Reshaping a minibinder against a PTS IIB subunit

A lone arginine supplies the only charged side chain in our site, among serines, aromatic rings and other neutral groups. The target is the lactose/cellobiose-specific IIB subunit of a phosphotransferase system (PTS) from Erysipelotrichales.

Target sequence: MNILLVCGMGASTSIVVNAMKEHLTEEEQDWVIEARSSQDVKEIAGKYDLVLLAPQVRYQKEMVEEYCTPLGVRVMVLDSFAYGTCNGESIMKMVRGELHHG

Our starting binder, 81 residues long: GEMELVLEIMKRLFEVAMEIAEELGLKDEELFERLLGAGWRVIDEGDLNPDVLNMSVEEFVEYYSKRSPEFREVYEEILNQ

Modelled complex:
């Protein structure tokens, strides 16, 4: 699975991505988790199976979905509590739920 | 290390934002997320002063407001909701 986190840039993004990676299972060790600014999404969205929006860029959800939906790429907004507490376990549980969402 | 400090400051920022929301009756999710976003930008720009971990909510808001016009403006919008 290739997962893109659309967010602001900096140390908070690195913490959240690392927390997510720390909660990958043995079967998920080949998953790719990357962070990019919203400016890049149009060009790169097609490379990913799921696009996550950090809560501070939630207002861009419809725009991101316009790029992602035609490509079959799902978009999900991260919960503010899980993001703000850097809860990688909670985030990955939600990600897995979304990827299995029928 | 620096990563541990960043994590602790992010947690403190979230606590402060939650207390502000509770005290001021903030129901506007967009304003709450804008406050967090402004605070995350202070962290991301490299302001990692560990003293903020022991600041009161009022002290934390004053500290971040002085360093971030964005944080100050959002906080003022919350006060005037």
């Amino acid at each position: 699975m290739n997962i893109l986190l659309v967010c602001g840039m900096g140390a908070s993004t690195s913490i959240v991505v690392n927390a997510m990676k720390e909660h990958l299972t043995e079967e998920e060790q080949d998953w790719v988790i990357e962070a990019r600014s919203s400016q890049d999404v149009k060009e790169i969205a097609g490379k990913y199976d799921l696009v996550l929006l950090a809560p501070q860029v939630r207002y861009q959800k419809e725009m991101v979905e316009e790029y992602c939906t035609p490509l079959g790429v799902r978009v999900m907004v991260l919960d503010s509590f899980a993001y703000g507490t850097c809860n990688g376990e909670s985030i990955m549980k939600m990600v897995r739920g979304e990827l299995h969402h029928g | 290390g620096e990563m541990e400090l960043v994590l602790e400051i992010m947690k403190r920022l979230f606590e402060v934002a939650m207390e502000i929301a509770e005290e001021l009756g903030l129901k506007d999710e967009e304003l709450f997320e804008r406050l967090l976003g402004a605070g995350w930008r202070v962290i991301d720009e490299g302001d990692l002063n560990p003293d903020v971990l022991n600041m009161s909510v009022e002290e934390f808001v004053e500290y971040y407001s002085k360093r971030s016009p964005e944080f100050r403006e959002v906080y003022e919008e919350i006060l005037n909701q």

Every structure here is a prediction, and every binding verdict is computed from those structures rather than measured. Each trial alters the best design so far, which we call the parent sequence.

1. Binder Met3, in helix 1, rests on target Ile15, while Glu33, in helix 2, forms a salt bridge with target Arg58 and a hydrogen bond with Ser80. If we make Met3Glu/Glu33Tyr, do we lose affinity? Yes, predicted affinity falls, and no reliable complex emerges. A charge beside the nonpolar isoleucine could be responsible, as could the loss of Arg58's acidic partner.

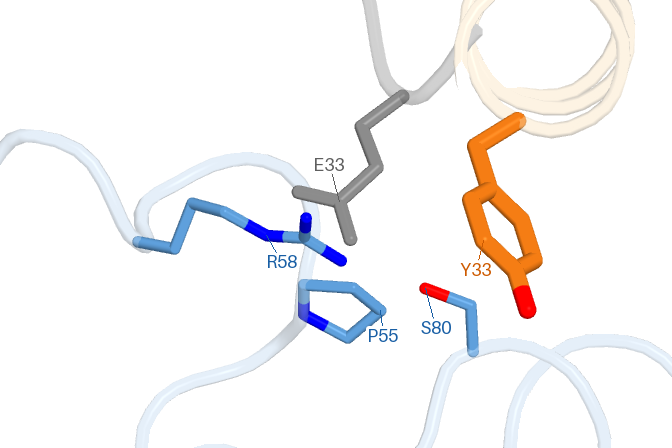
Glu33Tyr near target Pro55, Arg58 and Ser80, with the old side chain gray, the new one orange and target residues blue. Each close-up shows one of several predicted models, with close polar atoms joined by dashes; only those that persist from model to model count as bonds in the text.

2. Binder Met10, in helix 1, lies against target Ser12, Ile15 and Cys86, and Glu33 pairs with Arg58. How does Met10Gln/Glu33Asn alter the interaction? The predicted interaction is diminished, and the binder's placement becomes uncertain. Glutamine is more polar than methionine and asparagine cannot form a salt bridge, so either change might be costly.

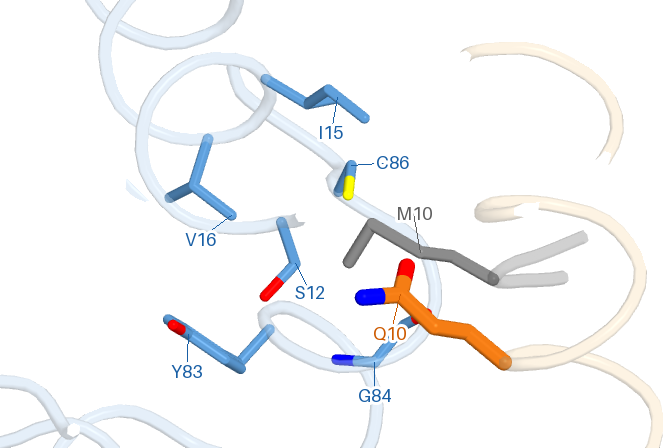
Met10Gln among target Ser12, Ile15, Val16 and Cys86.

3. Binder Glu29, in helix 2, has no lasting contact with the target. With Glu29Asp, does binding drop? No, it holds roughly steady in the model. Aspartate also stays clear, so there is probably little to lose by shortening this side chain. We keep the parent sequence.

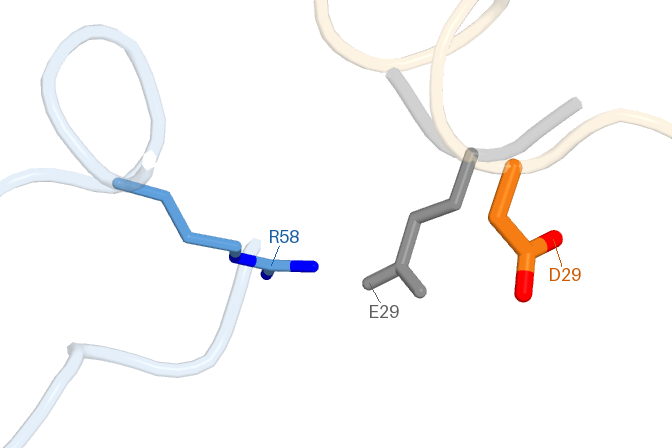
Glu29Asp shown with target Arg58.

4. Binder Asp44, in helix 2, sits against target Gly10 and hydrogen-bonds to the Ala11 and Ser12 backbone and the Ser12 side chain. Is Asp44Leu tighter, looser or the same? Looser, by prediction, with no dependable binding position. A carboxylate is well suited to accepting hydrogen bonds from backbone amides, and leucine probably leaves those groups without a partner.

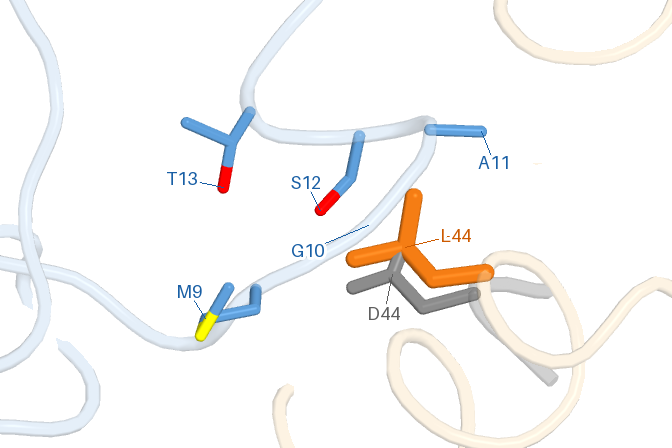
Asp44Leu, laid onto the earlier design's pose, beside target Gly10, Ala11 and Ser12.

5. Binder Val6, in helix 1, touches target Ala11 and Ile15, while Glu33 bonds to Arg58 and Ser80. Say we engineer Val6Leu/Glu33Gln: gain, loss or no real change? A predicted loss, without a convincing complex. Glutamine keeps glutamate's shape but not its charge, which may matter, though the larger leucine could also crowd the target.

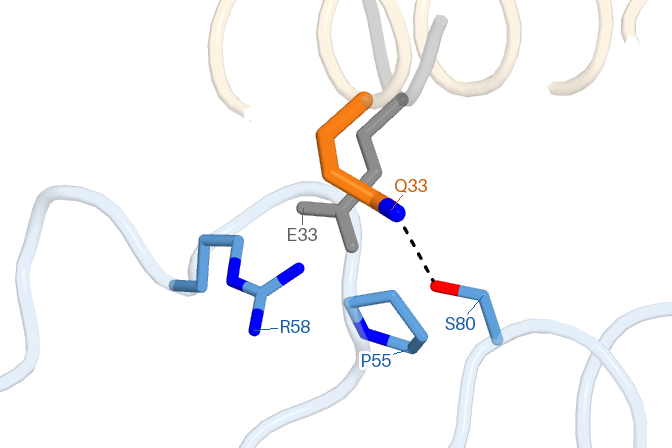
Glu33Gln near target Pro55, Arg58 and Ser80.

6. Binder Glu33 reaches target Arg58 and Ser80, whereas Val42, also in helix 2, makes no steady contact. Does Glu33Asp/Val42Ala leave binding unchanged? No, computed binding goes down and the docking is unresolved. The charge survives, so a shorter reach or weaker packing within the binder might be involved, but we cannot separate them.

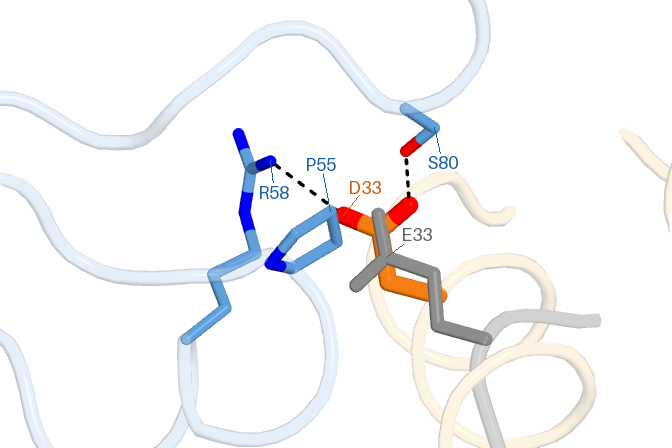
Glu33Asp with target Pro55, Arg58 and Ser80.

7. Binder Met3 leans on target Ile15. If we make Met3Ile, do we lose affinity? No, predicted affinity is about the same. Isoleucine keeps the contact and binder Leu7 now reaches Ile15 too, but Met10 leaves it, and binder Phe14 leaves target Gly84 and Thr85. These shifts may cancel out, and the parent sequence stays.

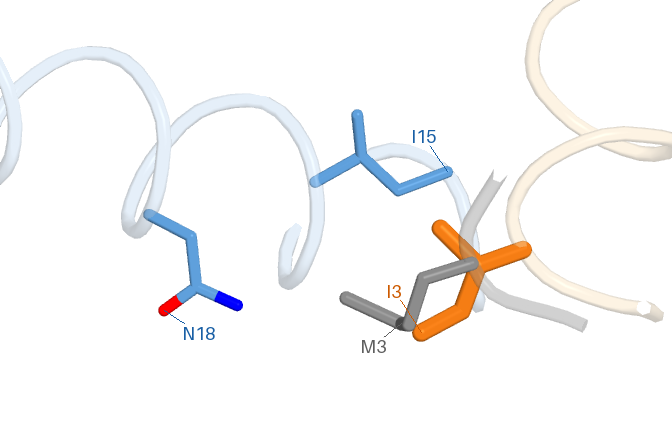
Met3Ile beside target Ile15 and Asn18.

8. Binder Leu7, in helix 1, contacts target Cys86, and Glu33 engages Arg58 and Ser80. How does Leu7Arg/Glu33Asp alter the interaction? The predicted interaction is greatly enhanced, and this becomes the parent sequence. Arg7 spans target Ile15 and Cys86, plausibly using its long hydrocarbon stem. Asp33 retains the salt bridge and hydrogen bond while also nestling against target Pro55. Since Glu33Asp was part of a loss in trial 6, the credit belongs to the pair.

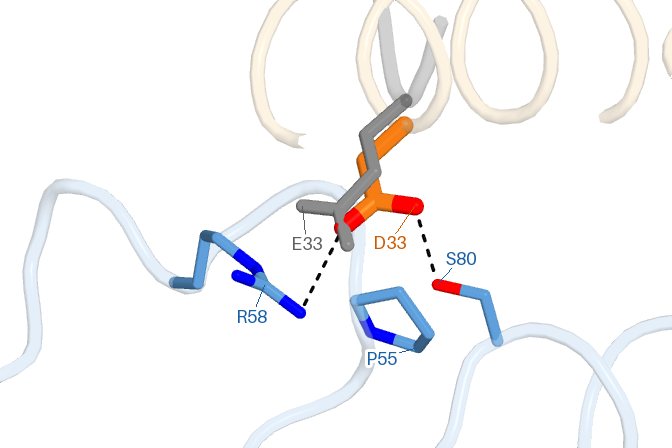
Glu33Asp alongside target Pro55, Arg58 and Ser80.

9. Binder Trp40, in helix 2, covers target Pro55, Gln56 and Tyr83. With Trp40Tyr, does binding drop? No, it climbs in the model, and we carry the change forward. Tyrosine keeps Gln56 and Tyr83 but trades Pro55 for Ser12. The smaller ring, with its hydroxyl, may fit this partly polar patch better.

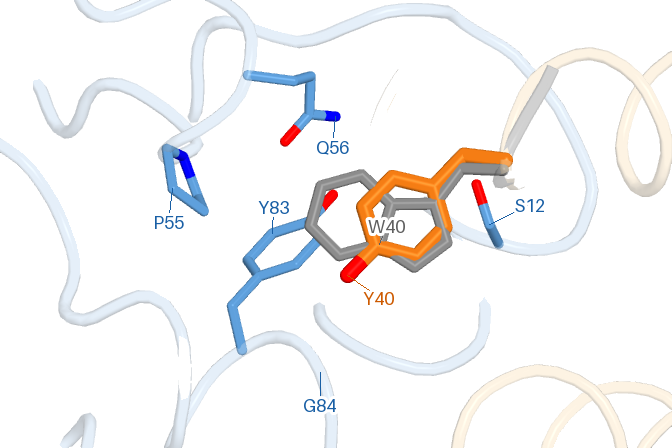
Trp40Tyr among target Ser12, Pro55, Gln56 and Tyr83.

10. In helix 1, binder Val6 meets target Ala11 and Ile15, and Phe14 lies across Ser80, Phe81 and Gly84. Is Val6Tyr/Phe14Lys tighter, looser or the same? Far looser, the prediction says, with no credible arrangement. Tyrosine may overfill the valine's space, and lysine replaces a flat nonpolar ring with a flexible charged chain. Either could do the damage.

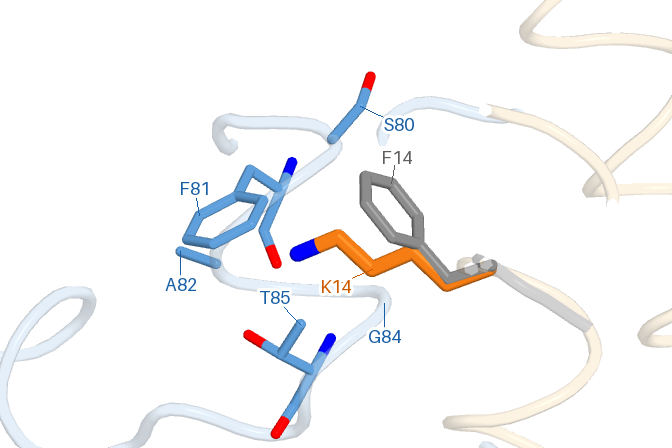
Phe14Lys, laid onto the earlier design's pose, near target Ser80, Phe81 and Gly84.

11. Binder Met3 now touches target Ser14 and Ile15, and Met10 touches Ser12, Ile15 and Cys86. Say we engineer Met3Phe/Met10Leu: gain, loss or no real change? A large predicted loss, and the binder finds no clear seat. Both replacements are hydrophobic, so shape is the likelier problem: a ring or a branch may not fit where slender methionine does.

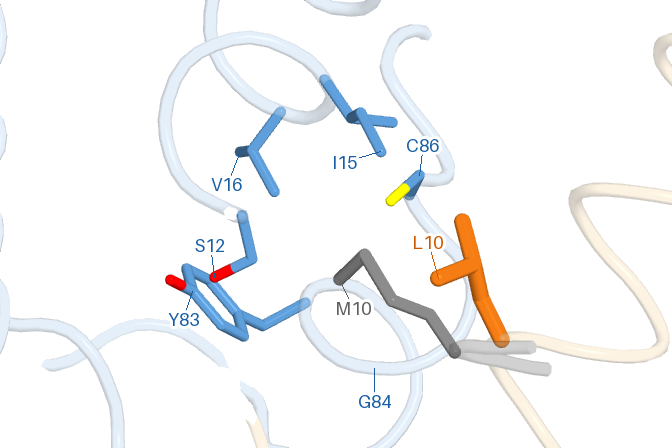
Met10Leu amid target Ser12, Ile15, Val16 and Cys86.

12. Binder Arg7 lies on target Ile15 and Cys86, and in this parent sequence Glu29 forms a salt bridge with Arg58. Does Arg7Glu/Glu29Leu leave binding unchanged? No, computed binding goes up, and we adopt both changes. Glu7 keeps the same neighbors despite the reversed charge, suggesting that its stem does the touching. Leu29 rests against Arg58, which still pairs with binder Asp33. The contacts do not reveal which change helps.

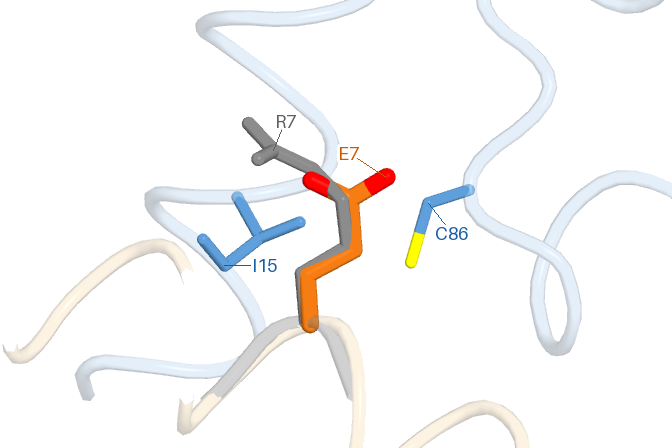
Arg7Glu next to target Ile15 and Cys86.

13. Binder Met10 sits against target Ser12, Ile15 and Cys86, and its neighbor Lys11 against Thr85. If we make Met10Ile/Lys11Leu, do we lose affinity? Yes, predicted affinity falls sharply, and the complex is poorly defined. Every replacement of Met10 has accompanied a loss, which hints that its flexible, nonpolar chain matters, although none comes alone.

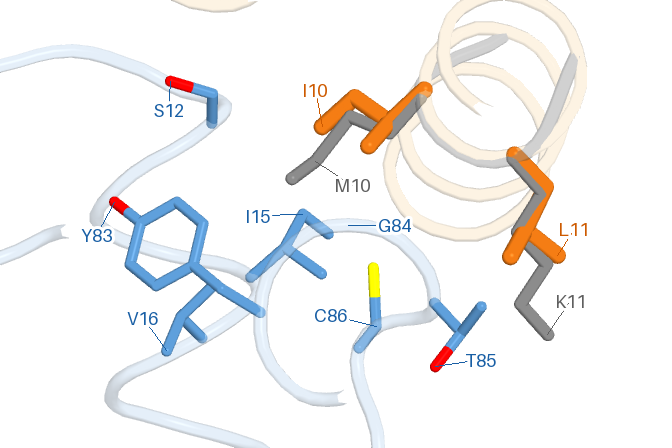
Met10Ile/Lys11Leu, laid onto the earlier design's pose, near target Ser12, Ile15, Thr85 and Cys86.

14. Binder Phe14 spreads over target Ser80, Phe81, Gly84 and Thr85, while Leu29 flanks Arg58. How does Phe14Trp/Leu29Phe alter the interaction? The modelled interaction is greatly diminished, with no trustworthy placement. Both side chains grow, and either might hold the helices away from the target.

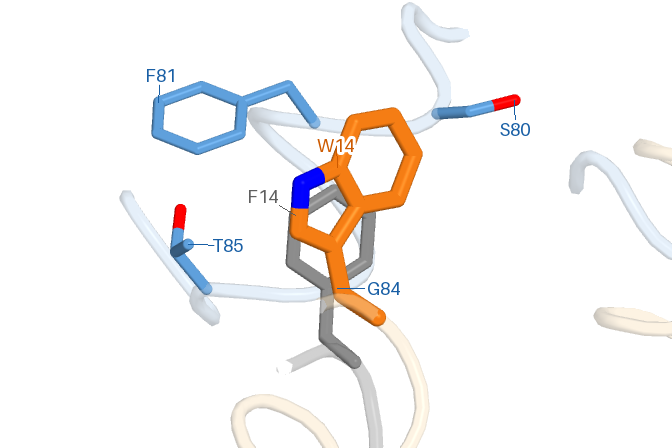
Phe14Trp with target Ser80, Phe81, Gly84 and Thr85.

15. Binder Glu30, in helix 2, only grazes target Arg58 and Tyr59, while Asp33 engages Pro55, Arg58 and Ser80. With Glu30Gln/Asp33Arg, does binding drop? Yes, it drops steeply in the model, and no firm binding mode remains. Together the changes remove acids near Arg58 and add a positive charge, so repulsion is a reasonable inference.

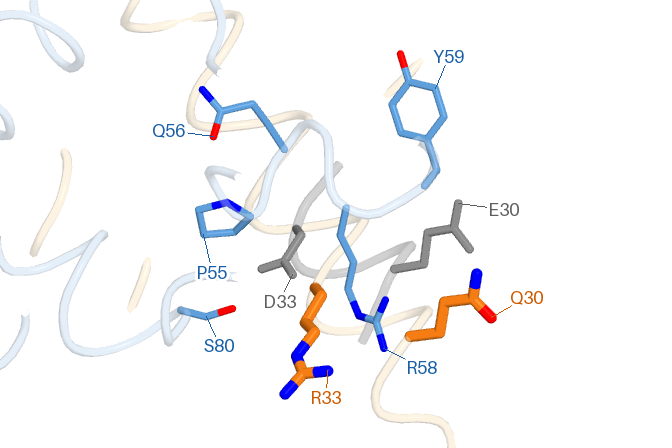
Glu30Gln/Asp33Arg near target Pro55, Arg58, Tyr59 and Ser80.

16. Binder Met3 contacts target Ser14 and Ile15. Is Met3Ala tighter, looser or the same? About the same, by prediction, so the parent sequence stands. Alanine merely brushes Ile15. Together with the isoleucine result, this suggests that position 3 contributes little.

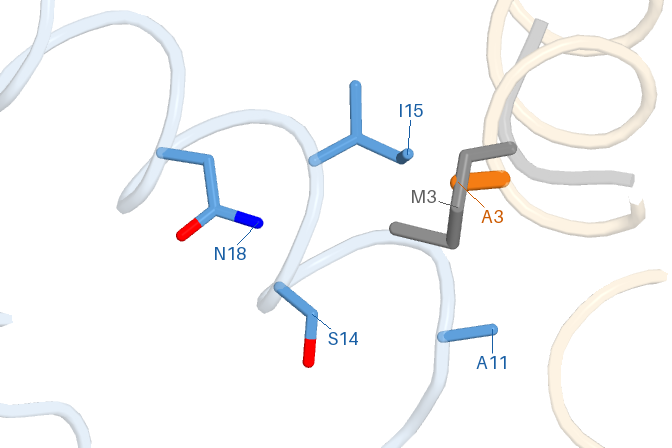
Met3Ala near target Ala11, Ser14 and Ile15.

17. Binder Glu7 rests on target Ile15 and Cys86, and Phe32, in helix 2, just skims Ser80. Say we engineer Glu7Asp/Phe32Leu: gain, loss or no real change? A large predicted loss, leaving the binder's position in doubt. Aspartate may have too little hydrocarbon to cover this patch, or losing the phenylalanine ring may unsettle the binder's own packing.

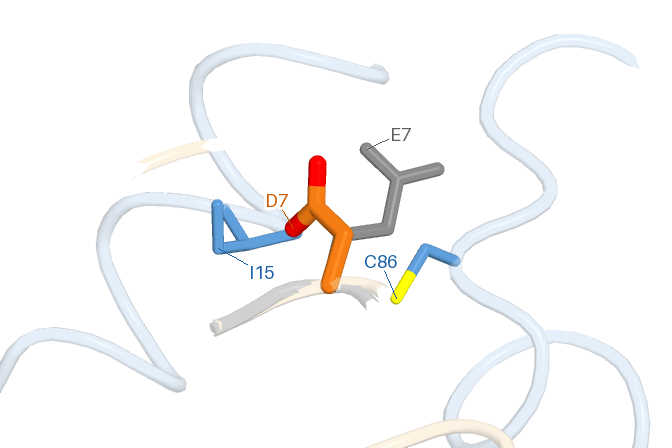
Glu7Asp, laid onto the earlier design's pose, beside target Ile15 and Cys86.

The best design comes from trial 12 and carries Leu7Glu/Glu29Leu/Glu33Asp/Trp40Tyr relative to the start. Its interface is confidently modelled, and its predicted binding is far better than the starting binder's.

Final sequence: GEMELVEEIMKRLFEVAMEIAEELGLKDLELFDRLLGAGYRVIDEGDLNPDVLNMSVEEFVEYYSKRSPEFREVYEEILNQ

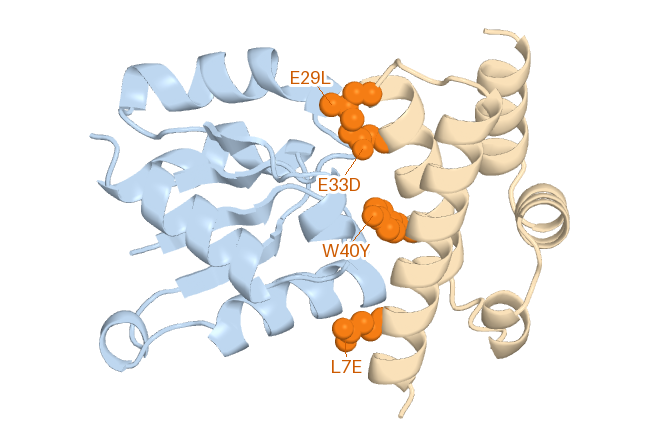
The whole final complex, with the target pale blue, the binder pale orange and the side chains that differ from the start as orange spheres.

So what does this target want? On binder helix 2, the predictions favor Asp44 against the backbone of target Ala11 and Ser12, and tyrosine over tryptophan at position 40, beside target Gln56 and Tyr83. These preferences rest on single changes. They also favor an acid at position 33 facing target Arg58 and Ser80, with Leu29 alongside in the best design.

On helix 1, they favor compact Val6, flexible Met10 and a side chain with some reach at position 7, covering the patch around target Ile15 and Cys86. Phe14 lies over target Phe81 and Gly84, Lys11 meets Thr85, and position 3 accepts alanine or isoleucine.

The predictions argue against leucine at position 44. More tentatively, since these changes come in pairs, they argue against a neutral or positive residue at 33, extra bulk at 6 or 14, and a branched or polar replacement for Met10.